An aspartate lay on a β-strand of large ribosomal subunit protein mL53 from Lipomycetaceae, offering a negative charge amid hydroxyl-bearing and aliphatic side chains. This protein was the target for a 123-residue nanobody. All structures and binding changes described here were computed by prediction, and none was measured.

Target sequence: MMTKYFTSAIVRFDPLSQRKTARIFLARIPPTTRNLIKIRTEFLGKSSTDKPLISVTFRDGKTIDIDPSKESIGDVIERLDRHSRALHLQEQMNS

Starting binder: EVQLLESGGGEVQPGGSLRLSCAASGFTFRRITDSWYRQAPGKQREWVSVIHYLGLESYAESVKGRFTISRDNAKNTLYLQMSSLRAEDTAVYYCVRRDVERFSSSGPGRIYWGQGTLVTVKP

In silico complex, binder last:
């Protein structure tokens, strides 16, 4: 998972859910970038009607919202990496 | 009626300060993410800053340390405090509101743009 271009992430999930996509996403953030990314987690309670959420904002201001109950970690990473690759290409062209 | 209205733009000398406001009305969303974008004449629109529904703030590198985004939820108003203004900050500034609860929906109904307010930094 290419996290260089992340500026912030919000991760909202039920810690008792069998689908582990949100927990794996958090675990995949490398220690080298974790201090550079503003991350906040929010746990869903039993009575909550809110959806789970992964919301990532990139250095260009683009925000991608993902429902981790409906997507695998592989699909989540691919969606995020697609934009990271675009920003990486743009950075190479400008330098 | 959903409406975003920017104000506070104007002319300022280099090194000066301005505070932009964006009054929001007609919104019933509980979780919102607000941003500022700007567009200089003849250039593409660029992101300036974001404030997430949990209060996290991020800034474009070109404005970091000079601009501060804030939001007053009681007044339903977004602010951009700009300081140490430079000629390159001259642009039309737009506030943008995003409903975090309605992602993957089609089209502009989820993302709302204001009309813009002009900031001119005179040489």

Numbering ran sequentially along each chain, without an antibody scheme. The aspartate, target D65, initially paired with R98 in the binder's CDR3 loop, while CDR2 lay against target S8, I10 and R40. Each candidate was made from the best design so far, called the reference.

## Candidate 1: H52L/L54D

For H52L/L54D, predicted binding to the target was lower. In the binder's CDR2, H52 had hydrogen-bonded to target S8, and both residues had rested on target I10. The candidate could not be placed reliably. Losing a hydrogen bond or bringing a carboxylate beside isoleucine may have been responsible.

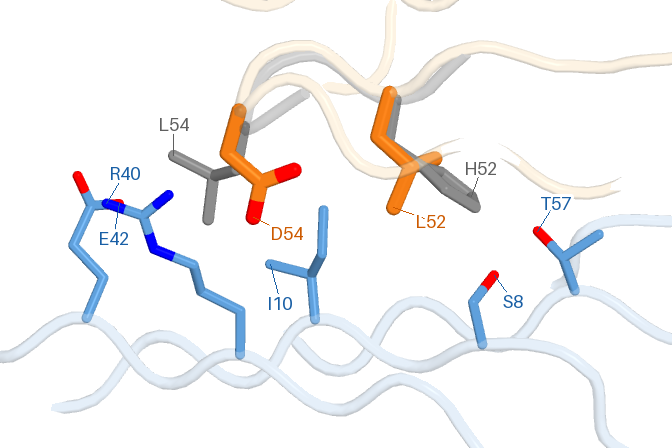
H52L/L54D overlaid on the reference pose near target S8, I10 and R40, with old side chains gray, new ones orange and target residues blue. These views use one predicted model apiece and draw its polar contacts as dashes; a bond that most other predictions lack is treated as absent in the text.

## Candidate 2: L54W

Compared with the reference, the binder carrying L54W showed a loss of predicted affinity. Leucine had fitted against target I10, R40 and E42, whereas tryptophan yielded no dependable complex. The indole was perhaps too large for that space.

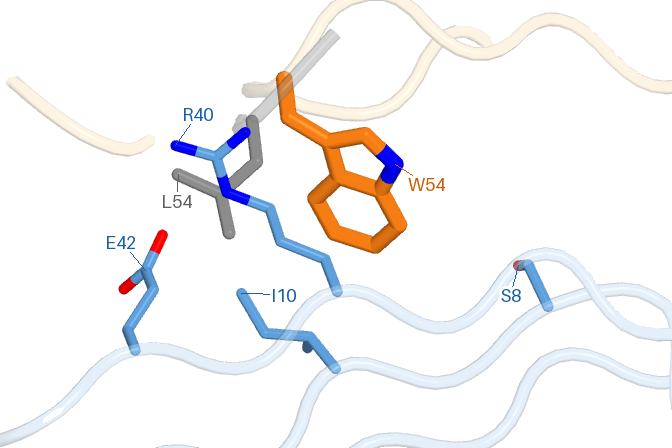
L54W beside target I10, R40 and E42.

## Candidate 3: R31Y/H52Y

With R31Y/H52Y introduced, modelled affinity fell. Binder R31, in CDR1, had formed a salt bridge with target D50 while lying near the like charge of target R12. Tyrosine removed attraction and repulsion alike, and binder position 52 acquired a larger ring. No convincing arrangement emerged, and the two effects could not be separated.

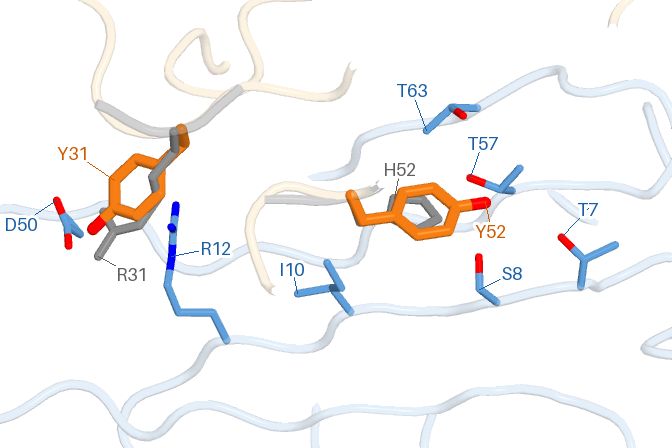
R31Y/H52Y overlaid on the reference pose near target S8, I10, R12 and D50.

## Candidate 4: L56V/R98L

L56V/R98L was predicted to leave the binder holding the target less tightly. Binder L56 had lain against target S8 and K38 through R40. Valine had less reach, and leucine at binder position 98 could not keep the salt bridge to target D65. The new contacts remained uncertain.

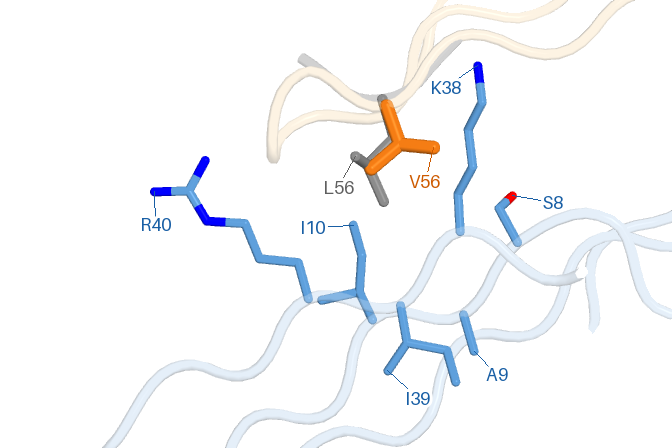
L56V overlaid on the reference pose near target S8, K38, I39 and R40.

## Candidate 5: L54N/S58I

For L54N/S58I, computed binding was lower. An amide replaced the leucine on target I10, and the binder gave up the hydroxyl that had bonded to target T7. Either polarity mismatch might have mattered, but there was no trustworthy structure to consult.

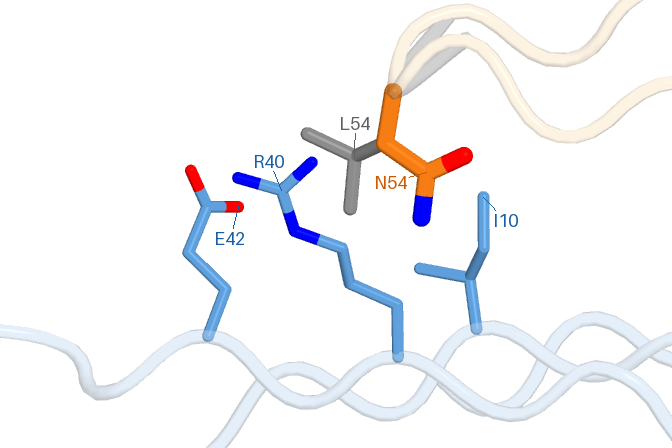
L54N overlaid on the reference pose near target I10, R40 and E42.

## Candidate 6: Y53M/S58T

Relative to the reference, the binder carrying Y53M/S58T lost predicted affinity. Binder Y53 had touched target I10 and hydrogen-bonded to target E42, a bond methionine could not reproduce. Threonine kept a hydroxyl at binder position 58 but added a branch. The candidate's placement was unresolved.

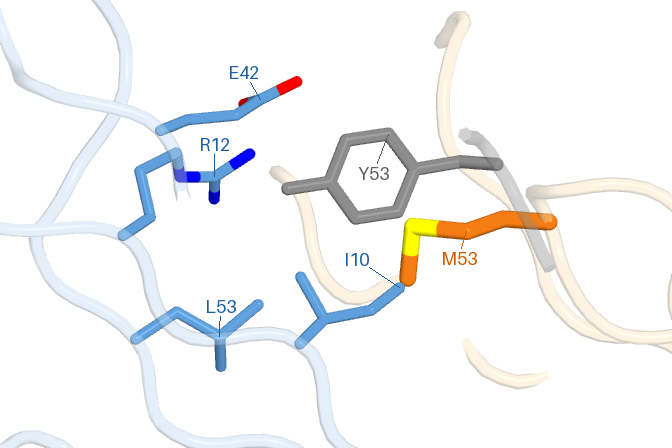
Y53M beside target I10, R12, E42 and L53.

## Candidate 7: L56F

With L56F introduced, expected affinity fell. No reliable complex was found, suggesting that a flat ring fitted less well than leucine among target S8, K38, I39 and R40. The starting design remained the reference.

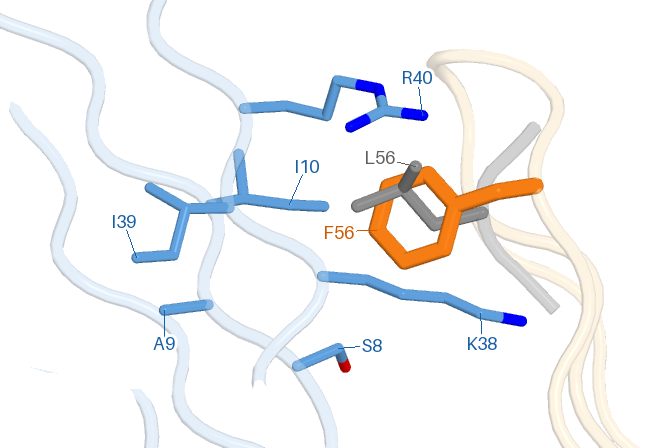
L56F beside target S8, K38, I39 and R40.

## Candidate 8: R98T/F103L

R98T/F103L was predicted to leave the binder holding the target far more tightly. In CDR3, R98 had paired with target D65, and F103 had covered target L53 and D65 through D67. The binder now shifted. Its T98 hydrogen-bonded to the backbone of target G61, while its L103 bonded backbone to backbone with target D65 and nestled against target I66, E71 and R79.

Binder R31 left target R12 and D50 to pair with D65. Binder T33 and Y37 gained hydrogen bonds to target T63 and the R59 backbone, respectively. The smaller side chains plausibly allowed a closer approach to the strand, and both substitutions were carried forward.

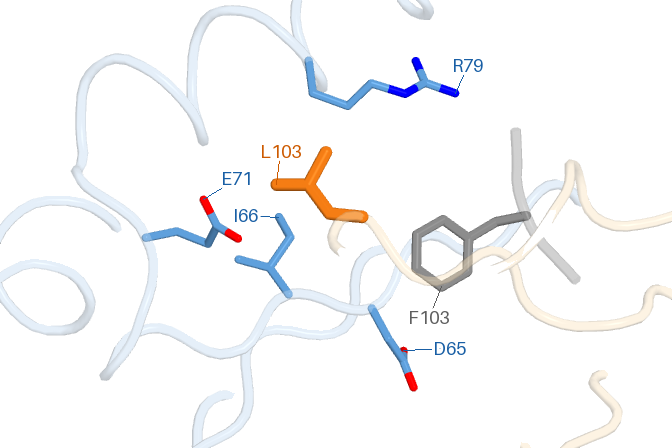
F103L near target D65, I66, E71 and R79, with the old binder overlaid on the new pose.

## Candidate 9: T33Y

For T33Y, predicted binding was much lower. This CDR1 threonine had hydrogen-bonded to target T63, and with tyrosine the binder had no well-defined placement. A bulky ring probably could not put its hydroxyl in the same spot.

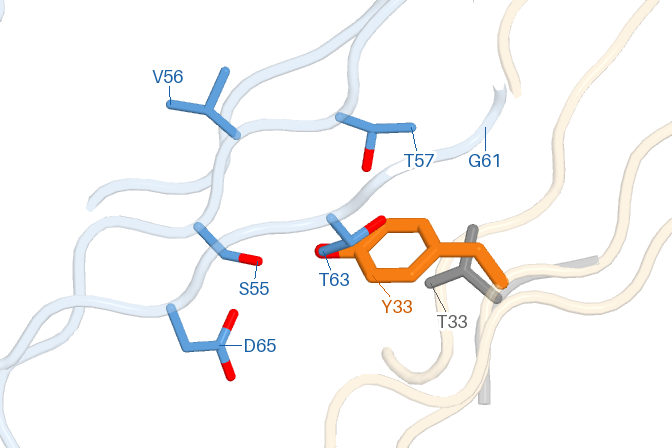
T33Y overlaid on the reference pose near target S55, T57 and T63.

## Candidate 10: T33G/I111D

Against the reference, the binder carrying T33G/I111D showed a loss of computed affinity. Glycine gave up the bond to target T63 and merely grazed the strand. In CDR3, I111 had brushed target D60, but aspartate made no lasting contact. The missing hydroxyl, charge repulsion or both may have contributed.

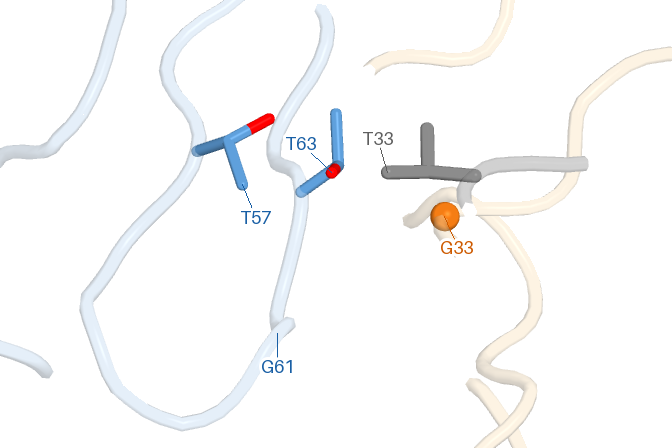
T33G beside target T57, G61 and T63.

## Candidate 11: Y53E/S58M

With Y53E/S58M introduced, modelled affinity fell sharply. In the reference, binder Y53 hydrogen-bonded to target D65, and binder S58 to the backbone of target T7. Both hydroxyls were removed, and no credible complex remained. Glutamate may also have been repelled by target D65.

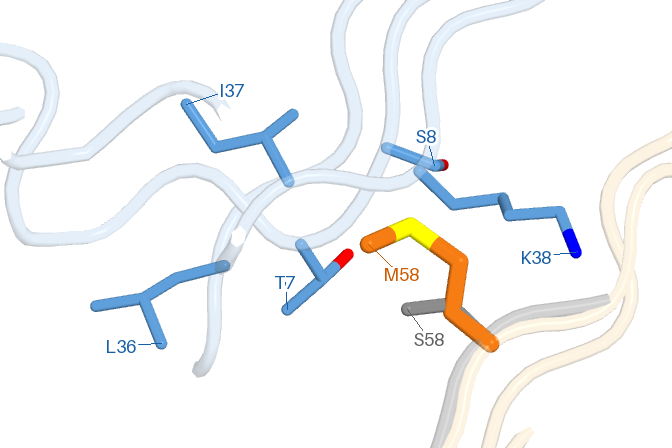
S58M overlaid on the reference pose near target T7, S8 and K38.

## Candidate 12: S58M

S58M alone was expected to leave the binder less tightly bound. Methionine exchanged the bond to target T7 for contact with target S8, A9, I10 and R40. The binder shifted, parting its R31 from target D65 and its T33 from target T63. The added packing apparently did not repay these polar losses.

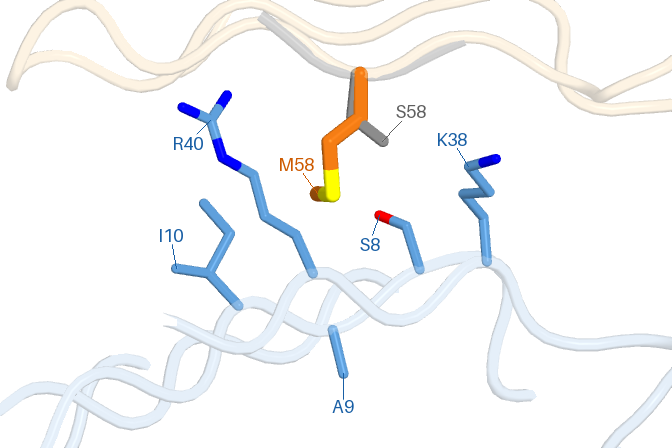
S58M near target S8, A9, I10 and R40, with the old binder overlaid on the new pose.

## Candidate 13: L103H

For L103H, predicted binding was about steady. Histidine only skimmed target R79, lacking leucine's backbone bond to target D65 and its contacts with I66 and E71. New packing by binder E101 on target K62 and I64, and by binder S104 on target R79, may have compensated. The reference kept leucine.

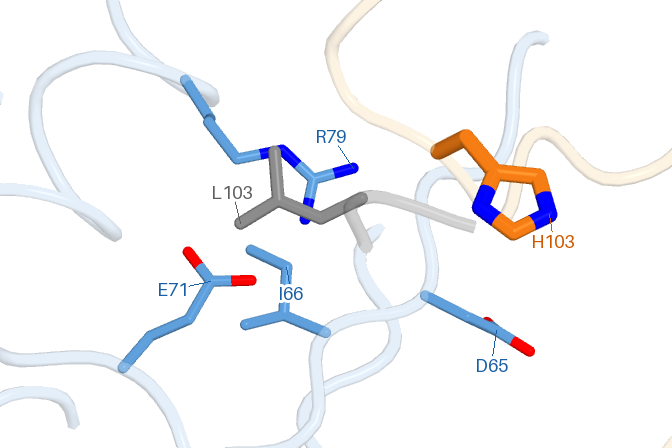
L103H beside target D65, I66, E71 and R79.

## Candidate 14: Y53N/V100N

Compared with the reference, the binder carrying Y53N/V100N lost modelled affinity. Binder N53 made no stable contact where tyrosine had bonded to target D65. In CDR3, V100 had rested on target T63 and D65; asparagine instead bonded to the backbone of target G61 and T63 as the binder moved. Those bonds seemingly did not offset the losses.

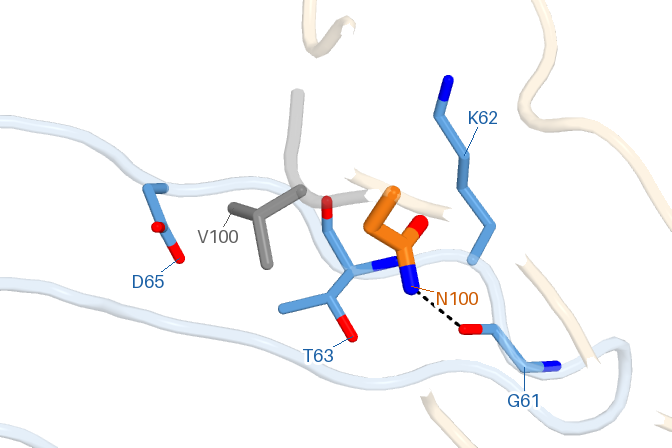
V100N beside target G61, K62, T63 and D65.

## Candidate 15: R102I

With R102I introduced, predicted affinity rose greatly. Both side chains at this CDR3 position scarcely reached target D65, so their own contacts did not explain the gain. Nearby, binder E101 gained packing against target K62 and I64, and binder S104 a hydrogen bond to target E71. Isoleucine, being β-branched, may have favored an extended loop shape. The substitution joined the reference.

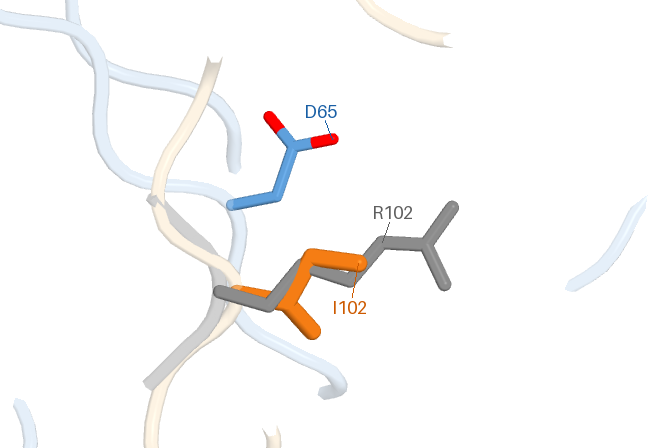
R102I beside target D65.

## Candidate 16: E57T/T98R

E57T/T98R was predicted to leave the binder far less tightly bound. In CDR2, E57 had made only glancing contact with target K38, whereas binder T98 had sat against target G61 and K62. The candidate could not be positioned with confidence, and the closer contact made position 98 the likelier cause.

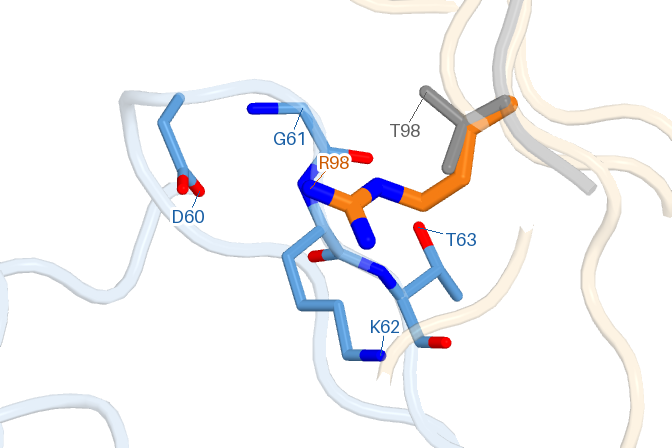
T98R overlaid on the reference pose near target D60, G61, K62 and T63.

## Candidate 17: T98R

For T98R alone, computed binding was much lower. The hydroxyl suited to bonding with the backbone of target G61 was gone, and the complex was poorly defined. Arginine had been accommodated in the starting arrangement, but here it was probably too long, or unwelcome beside positively charged target K62.

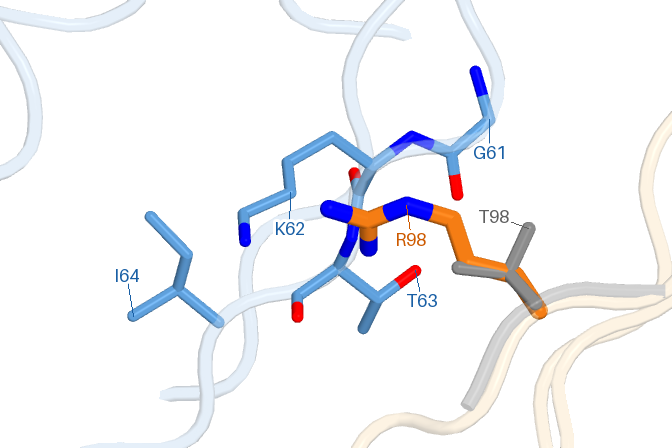
T98R overlaid on the reference pose near target G61, K62, T63 and I64.

## The resulting design

The best design carried R98T/R102I/F103L and was predicted to bind far better than the starting nanobody.

Final binder: EVQLLESGGGEVQPGGSLRLSCAASGFTFRRITDSWYRQAPGKQREWVSVIHYLGLESYAESVKGRFTISRDNAKNTLYLQMSSLRAEDTAVYYCVRTDVEILSSSGPGRIYWGQGTLVTVKP

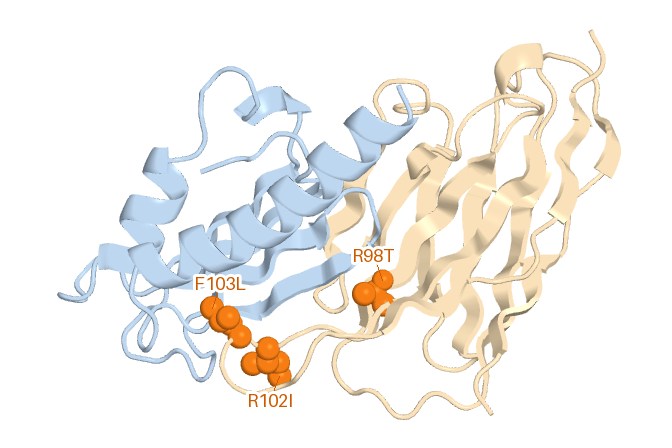
The whole final complex, with the target pale blue, the binder pale orange and the R98T/R102I/F103L side chains as orange spheres.

## What the target asked of a binder

The predictions favored a CDR3 running along target G61 through I66. This meant a small hydrogen-bonding threonine at binder position 98, valine at 100, and isoleucine over arginine at 102. Binder E101 paired with the backbone of target T63 and D65 and formed salt bridges with target K62 and R79. Binder position 103 accepted leucine or histidine.

Around that loop, the preferred design met target D65 with binder R31 and Y53, target T63 with binder T33, and the target backbone with binder Y37 and S58. Binder H52, L54 and L56 covered target I10 with medium-sized side chains.

The predictions disfavored large aromatics at binder positions 33, 54 and 56, methionine at 58, and arginine at 98. Paired substitutions also argued, less conclusively, against putting polar residues at 54 or giving up the tyrosine at 53.